# Shaping a minibinder for Sjögren's syndrome/scleroderma autoantigen 1

The target, Sjögren's syndrome/scleroderma autoantigen 1 from the TACK group: MSELLRTGAVMLSATCPDCKVPLFKLRSGEIICPSCDRRVVFAADEQEAKRVVTEQTVISEAESVVLEKISELTKLIKESSSEESYLLAKQLLRWLSIAEKIKKIQELSGKESQ

The starting 77-residue minibinder: QEESDKLKFKFFERLFLRLLRAIKRILKGLHRHHHRHSRRRRRELMELMEEMQRKNPDSKYTNILLEVAKVLMSVLD

Co-folded model of the target and the binder:
């Protein structure tokens, strides 16, 4: 908490629904929970809220598919020979890179709602 | 105004990105057959796993990434 204040973050009156601690607004405009390190998105009005929910639903569905592929590849790696593991690790790296891009899109979507 | 609280469930897990990058670094090292810093990378990965589990217990993302990390650590041995 004190470290966030040193970076110029502003403590908000709103709290994290899971952790019940105050949320902090960073200089970037991001709102985070310092306990769980989750990003929180607020909507200014009902129309923006509906748009953000719709966008997040589509993105979350894509993320779920990607995470399932990562899980499948991990199981295959655990059961495979060393040569098969090499090829599977290459595929796993590509899917992890896709997961990273999805998370970055989720981050940008929150910034655009500002 | 009440609608903004409904959007809080769209949390963005910043630790997810850090753990994911740590996993990718290890995988890239395996590709290039460079294992010189495997103890350091293993330690860094373990620290991120513990932090993720502490802050996001029982999340679907935590369980998946923890399994990936465990498999990679067994390969490093």
């Amino acid at each position: 908490m004190s470290e966030l204040l040193r970076t110029g973050a502003v403590m908000l009156s709103a709290t994290c629904p899971d952790c019940k601690v105050p949320l902090f607004k960073l200089r970037s405009g991001e709102i985070i929970c310092p306990s769980c390190d989750r990003r929180v998105v607020f909507a200014a009005d009902e129309q923006e809220a509906k748009r953000v929910v719709t966008e997040q639903t589509v993105i979350s569905e894509a993320e779920s598919v990607v995470l399932e592929k990562i899980s499948e590849l991990t199981k295959l790696i655990k059961e495979s020979s060393s040569e098969e593991s090499y090829l599977l690790a290459k595929q796993l790296l590509r899917w992890l890179s896709i997961a990273e891009k999805i998370k970055k899109i989720q981050e940008l979507s929150g910034k655009e709602s500002q | 105004q009440e609608e903004s609280d409904k959007l809080k469930f769209k949390f963005f897990e910043r630790l997810f990105l850090r753990l994911l990058r740590a996993i990718k670094r290890i995988l890239k090292g395996l590709h290039r057959h460079h294992h010189r810093h495997s103890r350091r990378r293993r330690r860094e990965l373990m620290e991120l796993m513990e932090e993720m589990q502490r802050k996001n217990p029982d999340s679907k993302y935590t369980n998946i990434l923890l399994e990936v990390a465990k498999v990679l650590m067994s390969v490093l041995d």

The site is mostly helical, running from target Glu63 to Glu107, with Arg38 and Val40 on a loop. The binder approaches it mainly with helices 1 and 3. Each mutant is compared with the parent, the best design so far. Structures are computed, and every verdict on binding comes from scoring a predicted interface, not from measurement.

## 1. Y61L

What does Y61L, in helix 3, do?

Result: The mutant comes out behind in the prediction. Tyr61 rests against target Glu63 and Leu67, and with leucine no reliable pose emerges. The aromatic ring probably covers a surface that leucine cannot.

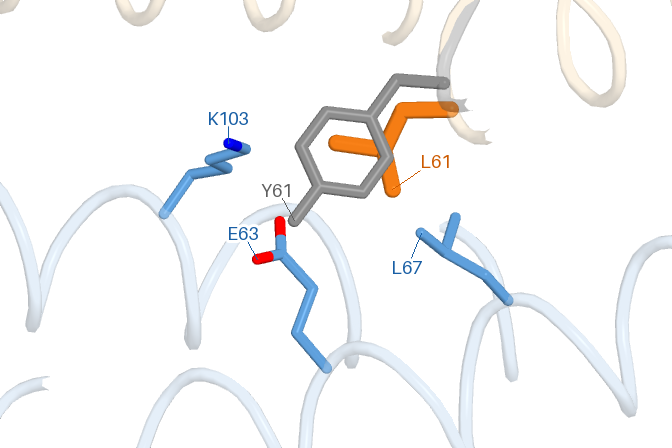
Y61L overlaid on the parent's pose near target Glu63, Leu67 and Lys103, with the old side chain gray, the new orange and the target blue. Only one of the repeated predictions is pictured each time, with dashes for its possible hydrogen bonds; some don't hold up in repeat predictions, and the text doesn't count them.

## 2. E3K, K24R

How do E3K and K24R fare in helix 1?

Result: The pair is inferior by the score, and its placement is uncertain. Glu3 has no lasting contact. Lys24 lies along target Leu93 and Leu96, hydrogen-bonds to Ser97 and forms a salt bridge with Glu100. Either substitution could be responsible.

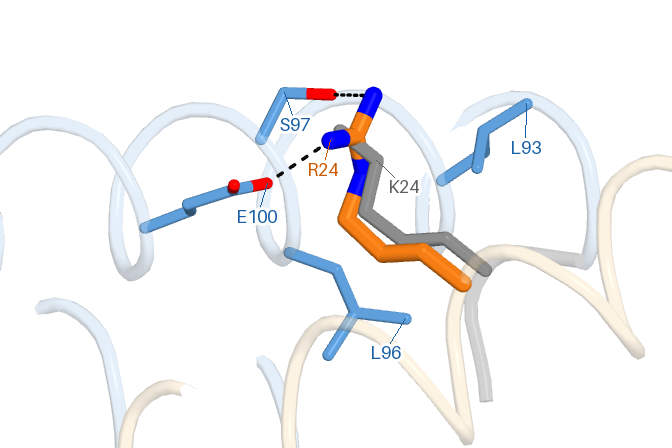
K24R beside target Leu93, Leu96, Ser97 and Glu100.

## 3. S4T, L27I, E67D, V71R

What follows from S4T, L27I, E67D and V71R?

Result: Binding is far less likely, by the model, with no dependable pose. Ser4 is free, but Leu27 meets target Ala89, Leu92 and Leu93, Glu67 pairs with target Lys78, and Val71 touches target Thr74, Ile77 and Lys78. Arginine may bring unwelcome bulk and charge near that lysine, though nothing isolates it.

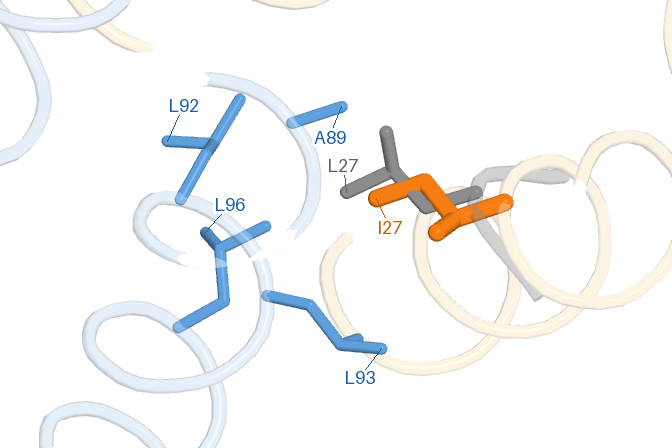
L27I overlaid on the parent's pose near target Ala89, Leu92 and Leu93.

## 4. K10R, L17I, K24R, H31I

What about K10R, L17I, K24R and H31I, all in helix 1?

Result: This mutant comes out ahead in the prediction and becomes the parent. Where His31 met only target Lys90, Ile31 also reaches Tyr86, Ala89 and Leu93, plausibly a better match for that largely nonpolar patch. Ile17 keeps target Lys103 and trades Glu100 for Lys104, while Arg10 only grazes the target. Arg24 preserves the lysine's contacts, so arginine is tolerated here. The binder shifts, and its Glu13 gains a salt bridge with target Lys103. The credit belongs to the set.

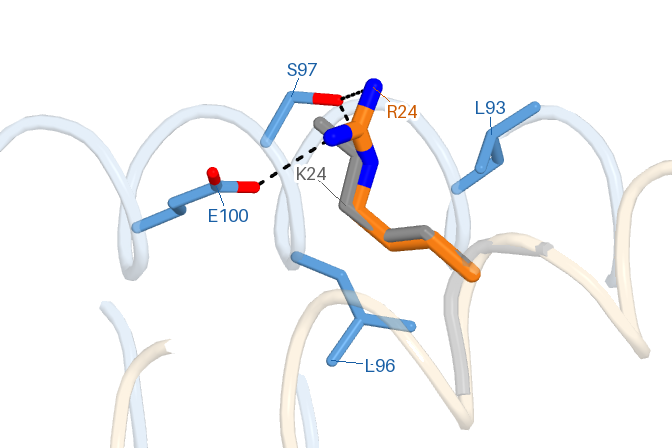
K24R near target Leu93, Ser97 and Glu100, with the old binder overlaid on the new pose.

## 5. D5M, I64Y

How does the parent take D5M with I64Y?

Result: The mutant falls far behind in the prediction and cannot be placed reliably. Asp5 makes no stable contact, whereas Ile64, in helix 3, sits against target Leu67 and Ser71. Crowding by tyrosine is a possible cause.

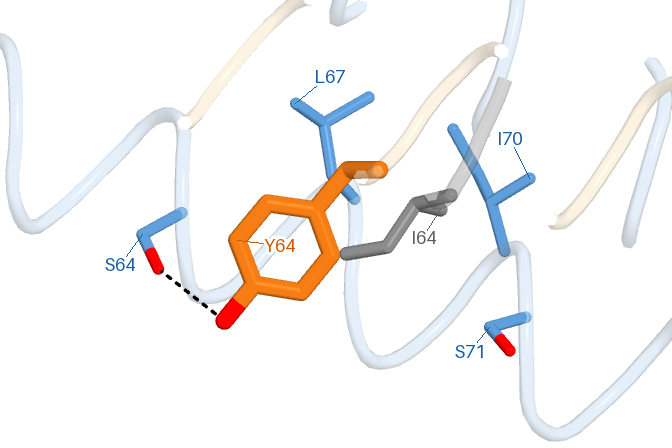
I64Y beside target Ser64, Leu67, Ile70 and Ser71.

## 6. E13D, F16Y, I31R, Y61V

What happens with E13D, F16Y, I31R and Y61V?

Result: The combination is greatly inferior by the score, with no trustworthy pose. Glu13, Phe16, Ile31 and Tyr61 all contact the target. Aspartate shortens the reach toward target Lys103, tyrosine adds a hydroxyl nearby, arginine puts positive charge by target Lys90, and valine removes the ring from target Leu67. Any could contribute.

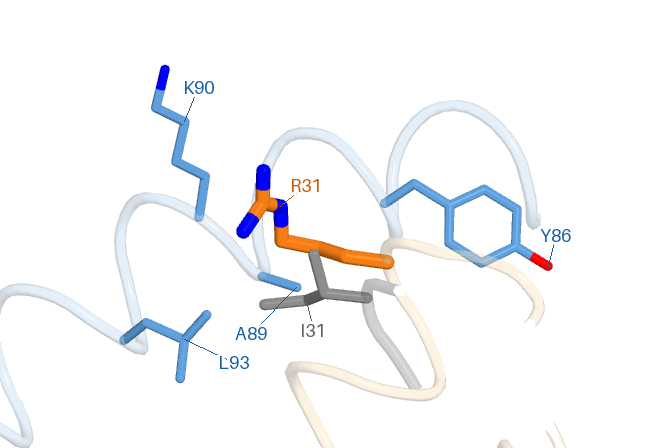
I31R beside target Tyr86, Ala89, Lys90 and Leu93.

## 7. R14T

Does R14T, in helix 1, matter?

Result: By the model, the mutant is less likely to bind. Arg14 only brushes target Glu107, and Thr14 has no lasting contact. Weaker charge attraction, or threonine's poorer fit to a helix, might explain it.

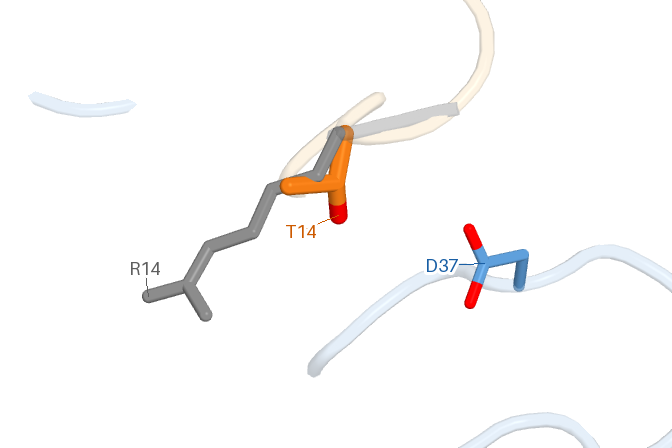
R14T near target Asp37, with the old binder overlaid on the new pose.

## 8. K28A, V71D

Where do K28A and V71D leave the design?

Result: They leave it far behind in the prediction, its pose unresolved. Lys28 leans on target Leu93, and Val71 on target Thr74 and Lys78. Both substitutions remove nonpolar surface, which an acid's attraction to Lys78 apparently cannot offset.

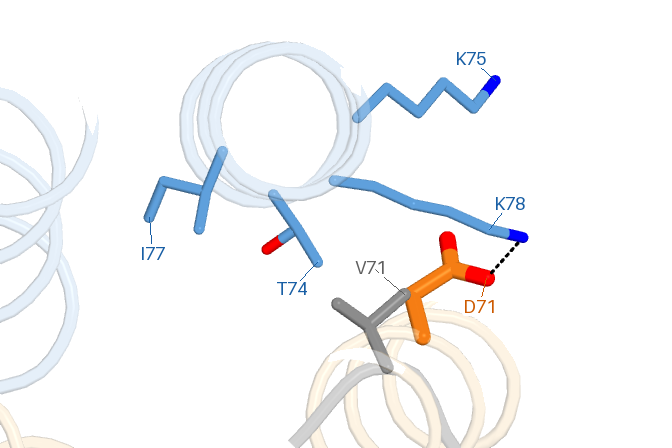
V71D beside target Thr74, Lys75, Ile77 and Lys78.

## 9. E13S

What does E13S do in helix 1?

Result: The mutant is inferior by the score. Glu13 contacts target Arg38 and forms a salt bridge with Lys103. Ser13 merely grazes target Glu107, and the binder moves. Length, charge or both seem useful here.

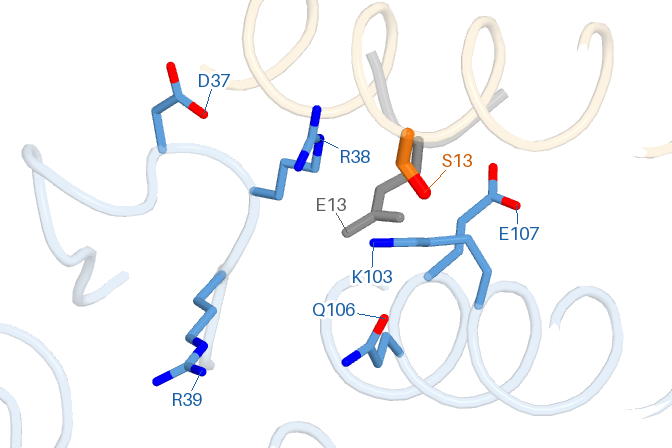
E13S among target Arg38, Lys103, Gln106 and Glu107.

## 10. V75L

And V75L, near the end of helix 3?

Result: Binding becomes more likely, by the model, and this is the new parent. Val75 has no regular contact, while the longer Leu75 just reaches target Ile77. Binder Glu13 also gains contact with target Gln106. These changes are small, so leucine's greater preference for helices may contribute.

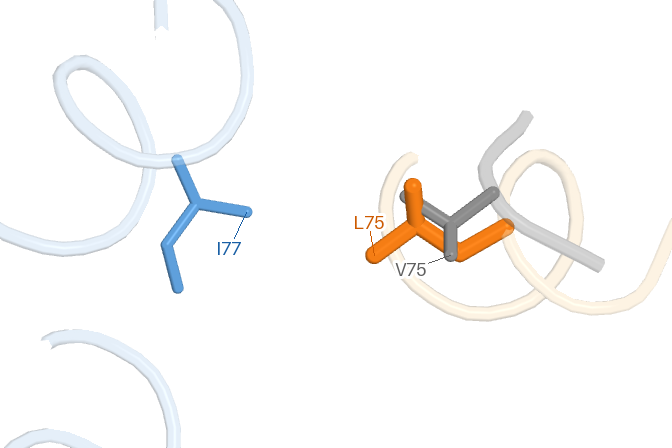
V75L beside target Ile77.

## 11. S38R, V71A

What comes of S38R, in helix 2, with V71A?

Result: The prediction puts the pair behind. Binder position 38 has no stable contact either way. Ala71 keeps target Lys78 but loses Thr74, suggesting thinner packing, although binder Phe9 picks up target Arg38.

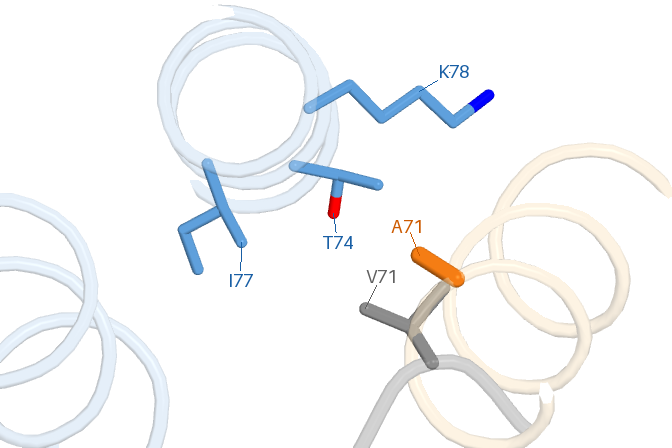
V71A beside target Thr74, Ile77 and Lys78.

## 12. V71A

What does V71A do alone?

Result: It too is inferior by the score. Contact with target Thr74 again disappears, the pose moves, and binder Glu13 loses target Gln106. This substitution suffices for a decline, probably because alanine is too small to replace valine's branches.

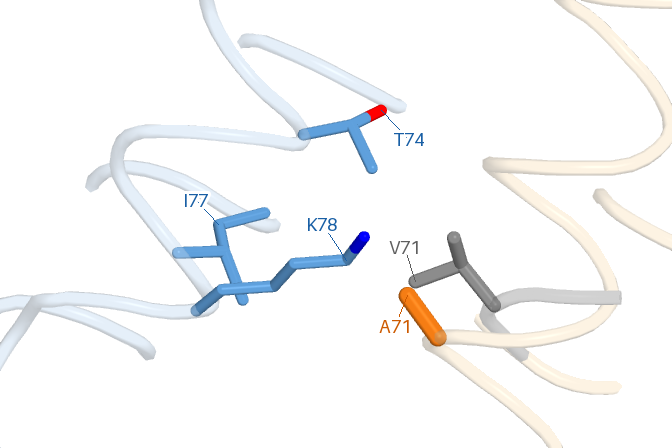
V71A alone, near target Thr74, Ile77 and Lys78.

## 13. I23D

How does I23D fare in helix 1?

Result: The mutant is much less likely to bind, by the model, and has no credible pose. Ile23 only skims target Leu96, so lost contact explains little. A charge here may be costly to bury, or may upset the binder's own fold.

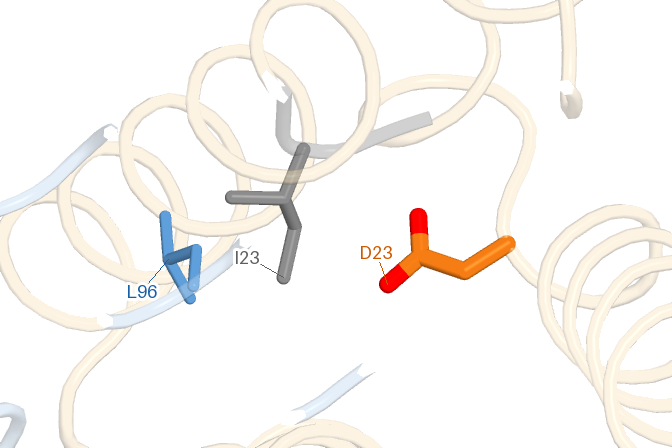
I23D overlaid on the parent's pose near target Leu96.

## 14. L20V, L27Y

What is the effect of L20V with L27Y?

Result: The mutant comes out far behind in the prediction. Leu20 sits on target Ala99 and Glu100, whereas Val20 meets Leu96 instead. Tyr27 keeps target Ala89, Leu92 and Leu93 and adds Leu96. The binder repositions and gains contacts elsewhere, so touching more residues need not mean fitting better.

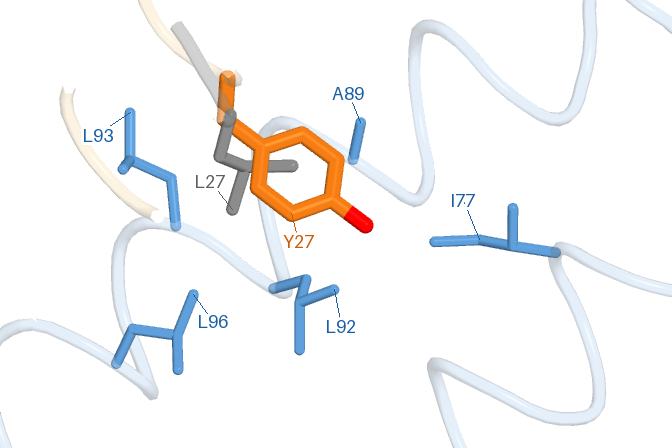
L27Y beside target Ala89, Leu92, Leu93 and Leu96.

## 15. E2Q, L27E, K28R, E67K

How do E2Q, L27E, K28R and E67K combine?

Result: The score rates them far inferior, and the pose is indeterminate. Glu2 is free of the target, and Lys28 lies on target Leu93. Glu27 would put charge against target Leu92 and Leu93, while Lys67 would face a like charge in target Lys78. Both are plausible liabilities.

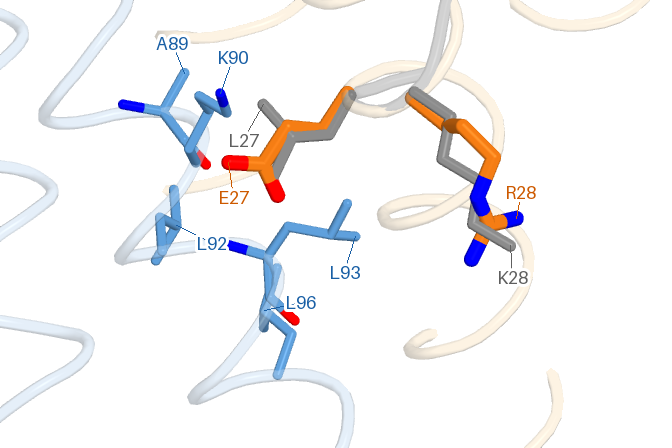
L27E and K28R overlaid on the parent's pose near target Ala89, Leu92 and Leu93.

## 16. K28R

What about K28R by itself?

Result: It comes out about level in the prediction, and the parent stays. Despite a shift in pose, arginine rests on target Leu93 as lysine does, presumably through its hydrocarbon stem. This points to the other substitutions in mutant 15.

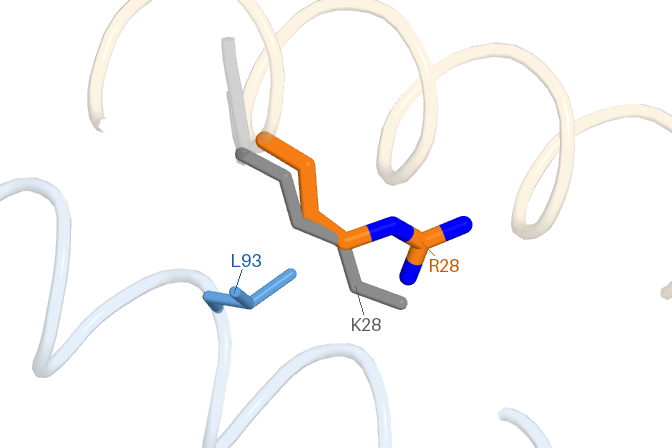
K28R beside target Leu93.

## 17. L19Y, E67Q

What do L19Y and E67Q bring?

Result: The mutant is superior by the score and becomes the parent. Helix 1 position 19 has no persistent contact before or after. Gln67 exchanges the salt bridge with target Lys78 for a hydrogen bond to Ser71. As the binder shifts, its Val71 moves from target Lys78 to Ile77, and its Leu27 leaves target Ala89. The salt bridge seems dispensable, but neither substitution can be credited alone.

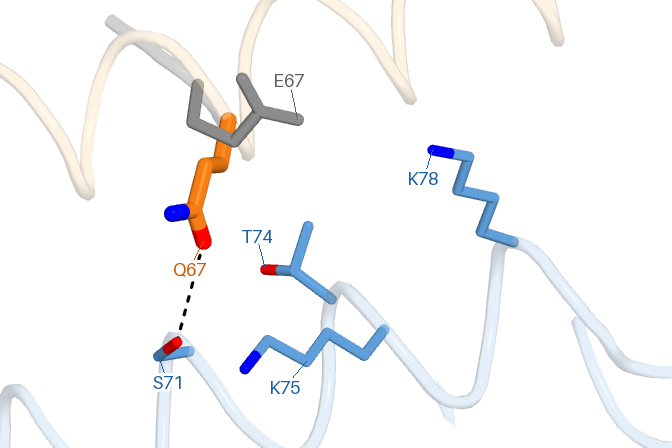
E67Q beside target Ser71, Thr74, Lys75 and Lys78.

## 18. E13G

What happens with E13G?

Result: The model makes binding far less likely. Glu13 lies against target Gln106, while glycine holds no contact and may loosen the helix. The binder moves, and a new hydrogen bond from its Tyr61 to target Glu63 does not compensate.

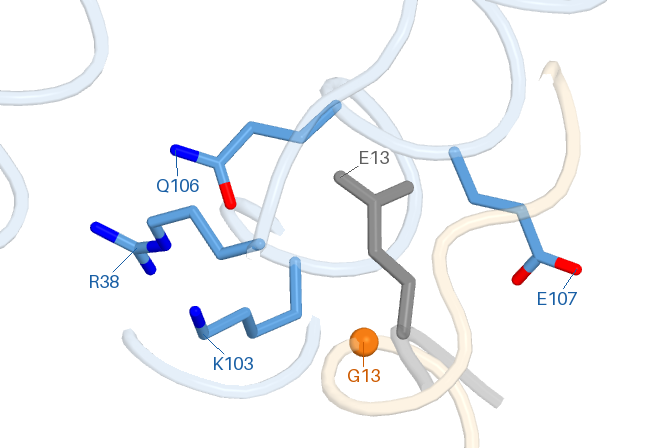
E13G among target Arg38, Lys103, Gln106 and Glu107.

## What this target wants

The best design is mutant 17, carrying K10R, L17I, L19Y, K24R, H31I, E67Q and V75L. It comes out far ahead of the start, with a confidently predicted interface.

Its sequence: QEESDKLKFRFFERLFIRYLRAIRRILKGLIRHHHRHSRRRRRELMELMEEMQRKNPDSKYTNILLQVAKVLMSLLD

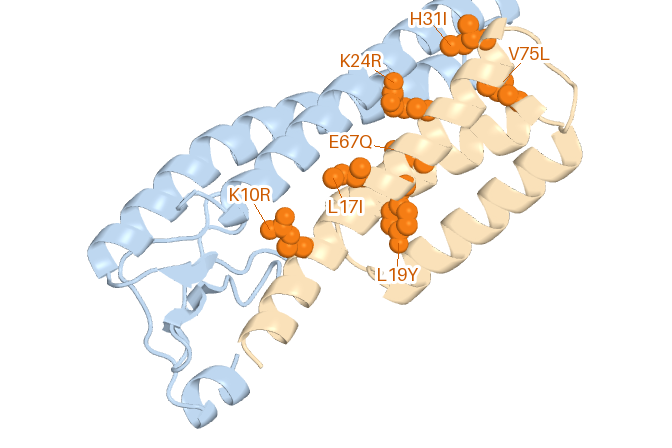
The final complex, with the target pale blue, the binder pale orange and side chains that differ from the start as orange spheres.

On helix 1, the predictions favor aliphatic side chains: Ile17 by target Lys103 and Lys104, Leu20 on target Ala99 and Glu100, and Leu27 and Ile31 around target Leu93. Long basic residues complement them, with Arg21 and Arg24 pairing with target Glu100, Arg14 with target Glu107, and lysine or arginine at 28 covering target Leu93. Position 13 does best with glutamate.

On helix 3, they favor aromatic Tyr61 and branched Ile64 at target Leu67, Val71 against target Thr74 and Ile77, and leucine at 75. Neutral, polar Gln67 suits target Ser71.

The predictions disfavor shrinking positions 13, 14, 61 or 71 and placing an acid at 23. More tentatively, since these come only from combined substitutions, they argue against charge at 27, 31 or 71 and tyrosine at 27 or 64.